Client: A lone tyrosine sits midway along the helical site on my target, a CsbD family protein from Bacillota.

The target sequence is: MAFMDKLGQMANKVGEVAGDTFDYGKAKGKVVLEKGKIKDVKEAMGDYVYDAVSSSGEIDMDRIKAFCAEIDQHVANIEDLQAEARQSGDNLSETFGGREEE

The starting minibinder, 68 residues long, is: SKEEKKKLIIETLEAIFFHHIQILIDFAKELEKNNEVAEEIREVVDEVKEKSKRAFKKLEKQIIEEFQ

The two are predicted to dock like this:
Amino acid sequence: MAFMDKLGQMANKVGEVAGDTFDYGKAKGKVVLEKGKIKDVKEAMGDYVYDAVSSSGEIDMDRIKAFCAEIDQHVANIEDLQAEARQSGDNLSETFGGREEE
Amino acid sequence: SKEEKKKLIIETLEAIFFHHIQILIDFAKELEKNNEVAEEIREVVDEVKEKSKRAFKKLEKQIIEEFQ
């Protein structure tokens, strides 16, 4: 194999591994951000409930359902991001012959 | 020399590899400054750093074997 072809193949492999590692970290970071958004929604829902009970004593269940739907969307986003992270980790394992999956 | 060329190639590939990883780390550090989830972001950064070091060590071993 010519030297320049071999150098090109090694550079491609370095790039592929760097890309998979980057994609793994990006997906994991986005999961953390989505979990933070869930905390924010739960906090907002609790604030609403406290204010409603303290003022009128009545809770609008349509508002509660909207908060829950928003949480459900973030949960779904997390599931998608976790699948992305697993795919990037699997790509890394394939590059190294399927050993040292993490 | 041949040995000097091998070393230069490995060092160049290492620099390119960790440059990409450093871009992610710098972005995560900006998120840490402005985010309630800074501790969790720091944990992801540490994981990425460790995975990156291990991944390049395996690449380096393979590169050395290819150039024997």

How does the binder meet that tyrosine?

Consultant: Its E47 hydrogen-bonds to the tyrosine, target Y24, as its two helices lie along the site. All structures and outcomes here are computed, with designs judged at the predicted interface, and nothing is measured.

Client: The first step is E40I. This glutamate in the binder's second helix rests against target V32.

Consultant: It is predicted to bind worse, and no reliable binding arrangement emerges. Isoleucine might seem a natural partner for valine, but this spot may need a polar tip.

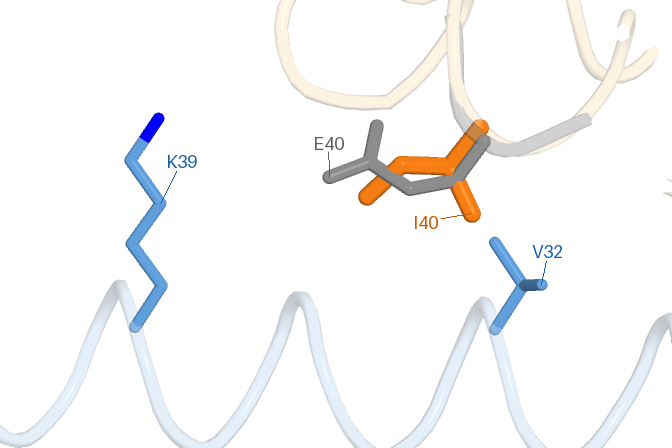
E40I near target V32 and K39, with the old side chain gray, the new one orange and target residues blue. Each close-up shows one of several predicted models, with close polar atoms joined by dashes; the discussion ignores those that don't recur across predictions.

Client: What about H20K, in the first helix? The histidine only grazes target A18 and F22.

Consultant: That is expected to enhance affinity greatly and becomes the baseline. Lysine lies against target A18, G19 and F22, although binder A55 loses touch with target F96. A slender, flexible chain probably fits this surface while leaving its charge in water.

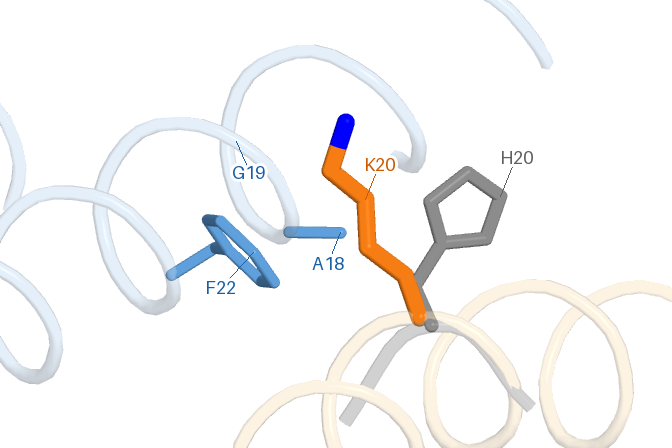
H20K beside target A18, G19 and F22.

Client: Next is I16Q/E36L. Binder I16, in the first helix, has no consistent partner, and loop residue E36 is near the target's similarly charged D40 and E43.

Consultant: The pair is predicted to be deleterious. Neither new side chain finds a lasting contact, and binder F67 leaves target K6. This step cannot separate the two changes.

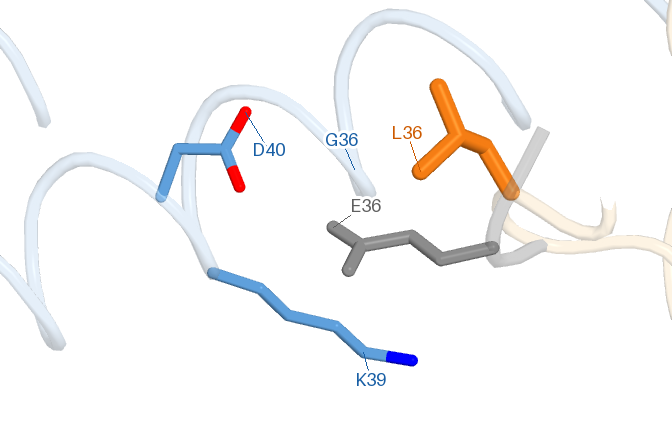
E36L with target G36, K39 and D40.

Client: And K20V/F67Y? The lysine covers target A18, G19 and F22, while F67, late in the second helix, meets target F3 and K6.

Consultant: This is expected to be a far weaker binder, with no dependable placement on the target. Valine may lack the reach, or tyrosine's hydroxyl may disturb a greasy patch; either or both could be responsible.

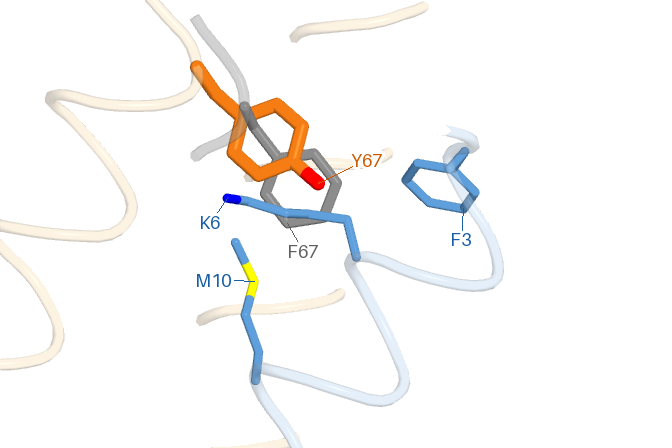
F67Y near target F3, K6 and M10.

Client: How about K51L, where a lysine in the second helix leans on target Y24?

Consultant: It is predicted to bind better and is carried forward. Leucine keeps Y24 and adds target T21 and L92, suggesting a sheltered spot that suits hydrocarbon more than charge. Binder A55 regains target F96, while binder E66 leaves target K6.

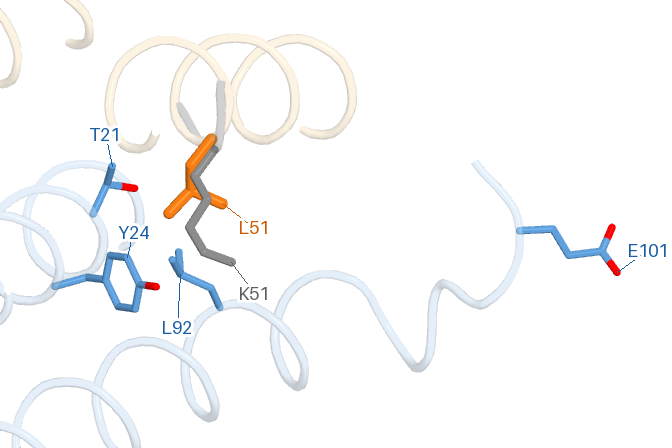
K51L among target T21, Y24, L92 and E101.

Client: Then S52T/E66G, both in the second helix. S52 brushes target T21, and E66 lies against target M10.

Consultant: Together they are expected to reduce affinity sharply, and the complex cannot be modelled with confidence. Glycine removes a contacting side chain and may loosen the helix, while branched threonine could crowd its neighbours. Neither can be singled out.

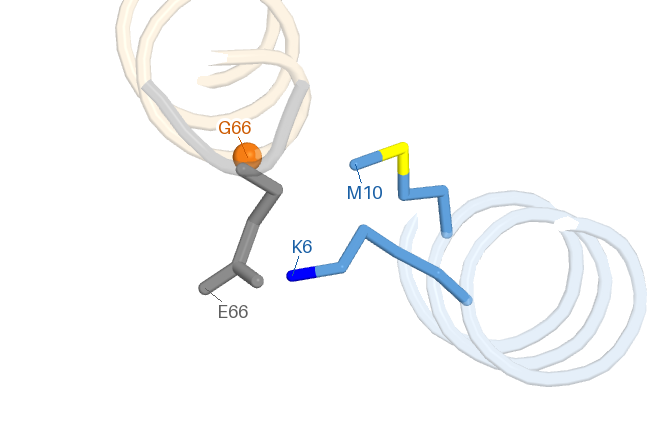
E66G beside target K6 and M10.

Client: What does I41Q do? That isoleucine in the second helix touches target V32.

Consultant: It is predicted to be deleterious. Glutamine still touches V32, binder K20 picks up target G19 again, and binder E40 forms a salt bridge with target K35. Those gains don't explain the result, but a polar amide is probably a poor partner for valine.

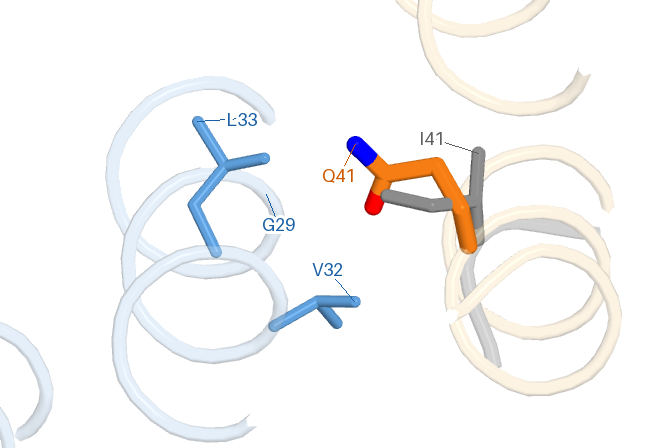
I41Q facing target G29, V32 and L33.

Client: Consider K20W/E47D. Binder K20 lies on target A18 and F22, and E47, in the second helix, both touches and hydrogen-bonds to target Y24.

Consultant: The design is predicted to bind far worse. Tryptophan scarcely reaches F22, and aspartate loses the hydrogen bond and only skims Y24. The ring may be too bulky and the acid too short, though their shares of the loss are unknown.

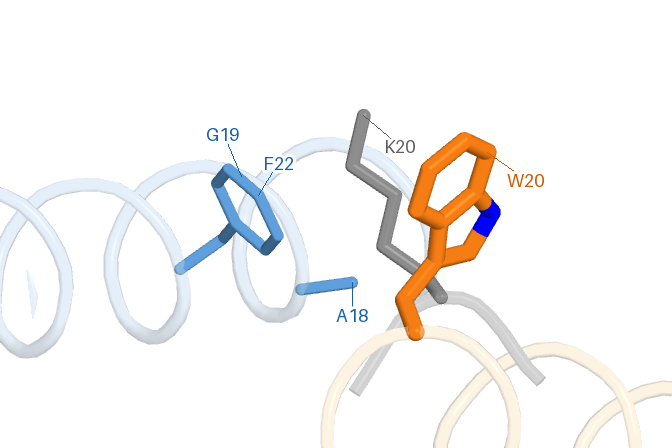
K20W near target A18, G19 and F22.

Client: And E36L alone, replacing the loop glutamate near target D40 and E43?

Consultant: It is expected to reduce affinity. Leucine makes only glancing contact with D40, while binder K20 gains target G19. Removing a like charge sounds helpful, so the contacts leave this unexplained. Perhaps the loop prefers a water-friendly residue.

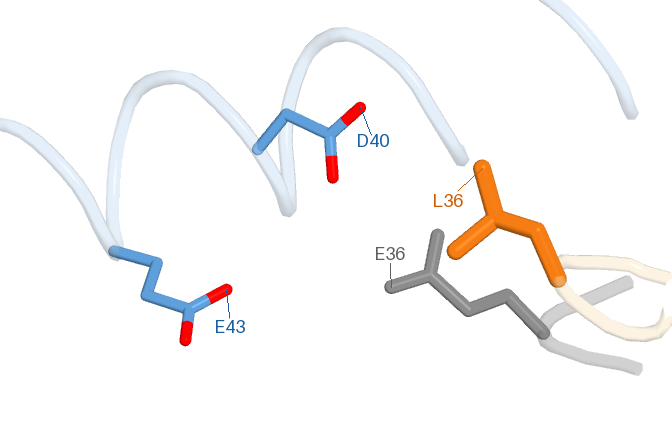
E36L near target D40 and E43.

Client: Now L13F/A55T. In the first helix, L13 meets target A11 and V14; in the second, A55 meets target F96.

Consultant: This is expected to be a stronger binder and becomes the baseline. Phenylalanine keeps A11 and V14 and extends to target L7 and M10, while threonine stays on F96. Binder K5, Q62 and E66 also gain target F3, F96 and K6, respectively. Fuller coverage of a hydrophobic patch by the ring is a plausible reason, but the credit belongs to the pair.

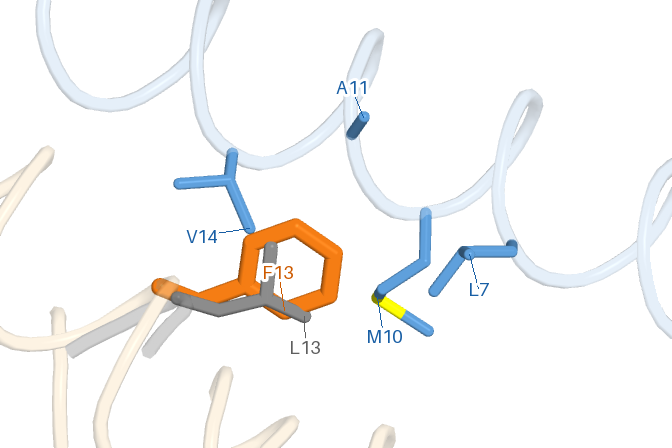
L13F among target L7, M10, A11 and V14.

Client: What of I16Q by itself? The binder's isoleucine still has no regular partner.

Consultant: It is predicted to be neutral, so the baseline stays. Glutamine hydrogen-bonds to the backbone of target A11 and touches V14, but binder K5 and L59 lose target F3 and K13. These shifts may cancel. That points to E36L as the liability in the earlier pair, although the baselines differ.

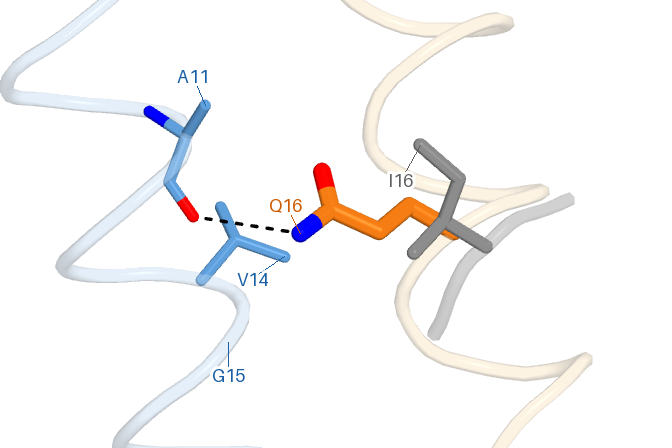
I16Q beside target A11, V14 and G15.

Client: Next, T55N/Q62M in the second helix. Both old residues touch target F96, and Q62 hydrogen-bonds to target K13.

Consultant: Predicted affinity stays about level, and neither change is kept. Asparagine retains F96, adds target V17 and hydrogen-bonds to target T21. Methionine lies against K13 and F96 without the hydrogen bond. Binder K58 gains target E100, but E47 loses a salt bridge to target K28 and L51 leaves target L92, so this looks like an even trade.

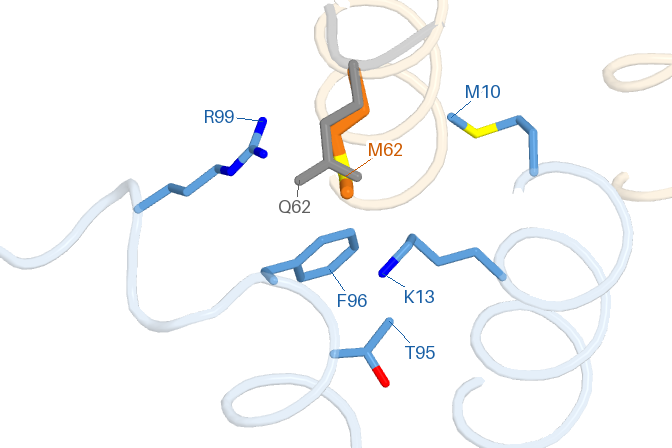
Q62M with target M10, K13, T95, F96 and R99.

Client: And I41M/Q68N? Binder I41 sits on target V32, while Q68, at the end of the chain, has no stable contact.

Consultant: The pair is expected to leave affinity much the same and is set aside. Methionine spans target G29, V32 and L33, and asparagine remains unengaged. Binder E40 pairs with target K35, while K5 loses target F3. Wider contact need not mean a better fit.

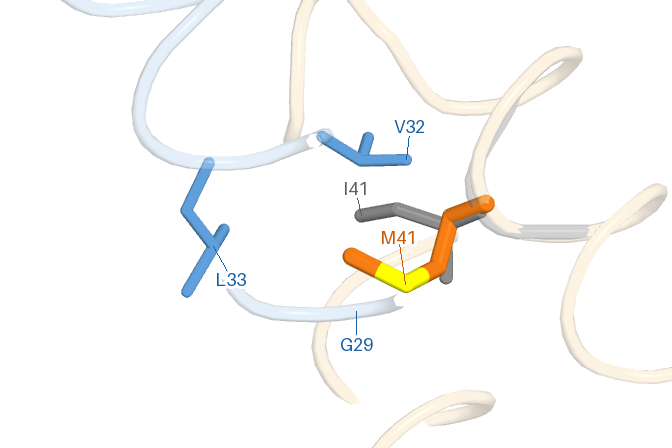
I41M facing target G29, V32 and L33.

Client: What about E11A? This glutamate in the binder's first helix makes no sustained contact with the target.

Consultant: It is predicted to bind about as well as the baseline, which stands. Alanine finds no partner either, probably because the position lies outside the interface.

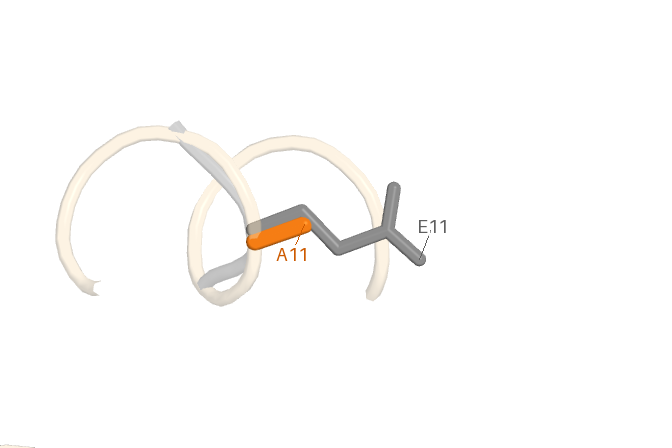
E11A, with no target residue close enough to be drawn.

Client: And Q62M alone, replacing the glutamine that touches target F96 and hydrogen-bonds to target K13?

Consultant: It is predicted to be neutral and is not adopted. Methionine touches both, while binder K5 and L59 lose target F3 and K13. The hydrogen bond seems dispensable when a similarly long side chain covers the same surface.

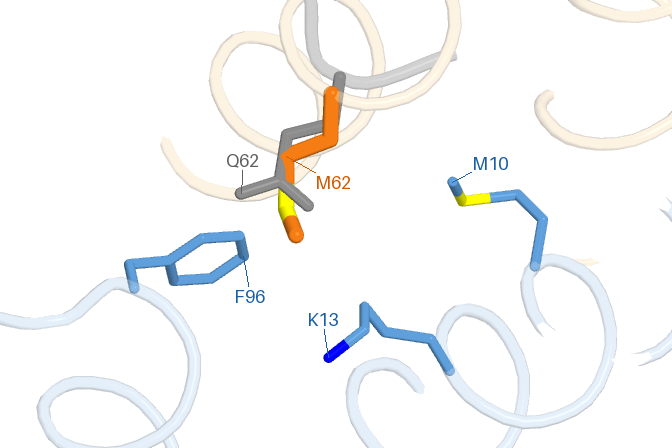
Q62M near target M10, K13 and F96.

Client: How does I41M fare on its own, replacing the isoleucine against target V32?

Consultant: No real shift in affinity is expected, so the baseline holds. Methionine again reaches target G29, V32 and L33, with binder E40 gaining target K35 and K5 losing target F3. Taken with the glutamine result, this suggests that hydrophobic character matters here more than exact shape.

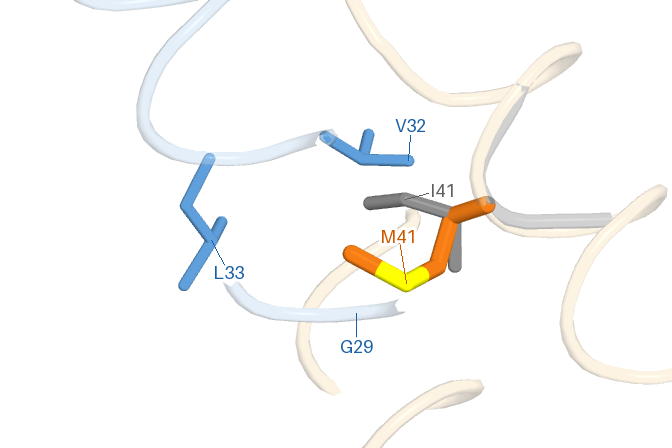
I41M alongside target G29, V32 and L33.

Client: Which design is best overall?

Consultant: The one carrying L13F/H20K/K51L/A55T. It is predicted to bind far better than the start, with a confidently modelled interface.

Its sequence is: SKEEKKKLIIETFEAIFFHKIQILIDFAKELEKNNEVAEEIREVVDEVKELSKRTFKKLEKQIIEEFQ

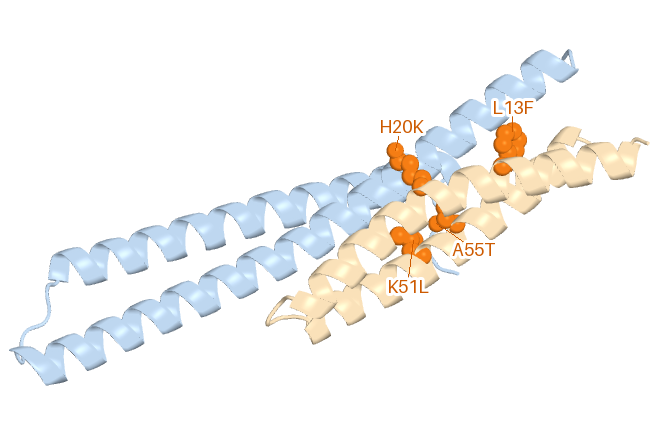
The whole final complex, with the target pale blue, the binder pale orange and the side chains that differ from the start as orange spheres.

Client: So what does this target want from a binder?

Consultant: The predictions favor hydrophobic coverage along its helical face. Binder I9, F13, F17, L59, I63 and F67 cover the stretch from target F3 to A18, with F13 supported only in combination with T55 against target F96. Farther along, binder I21 and L24 meet target T21, F22 and G25.

The clearest predicted preferences are a long, flexible lysine at binder position 20, over target A18 and F22, and leucine at 51, among target T21, Y24 and L92. Position 41 suits isoleucine or methionine against target V32, and glutamate at 47 reaches target Y24 and K28. Positions 11, 16 and 62 tolerate the alternatives tried.

The predictions argue against glutamine at 41 and against replacing the glutamates at 36 and 40 with leucine and isoleucine, respectively. K20V/F67Y, S52T/E66G and K20W/E47D are also best avoided, though each was judged only as a pair.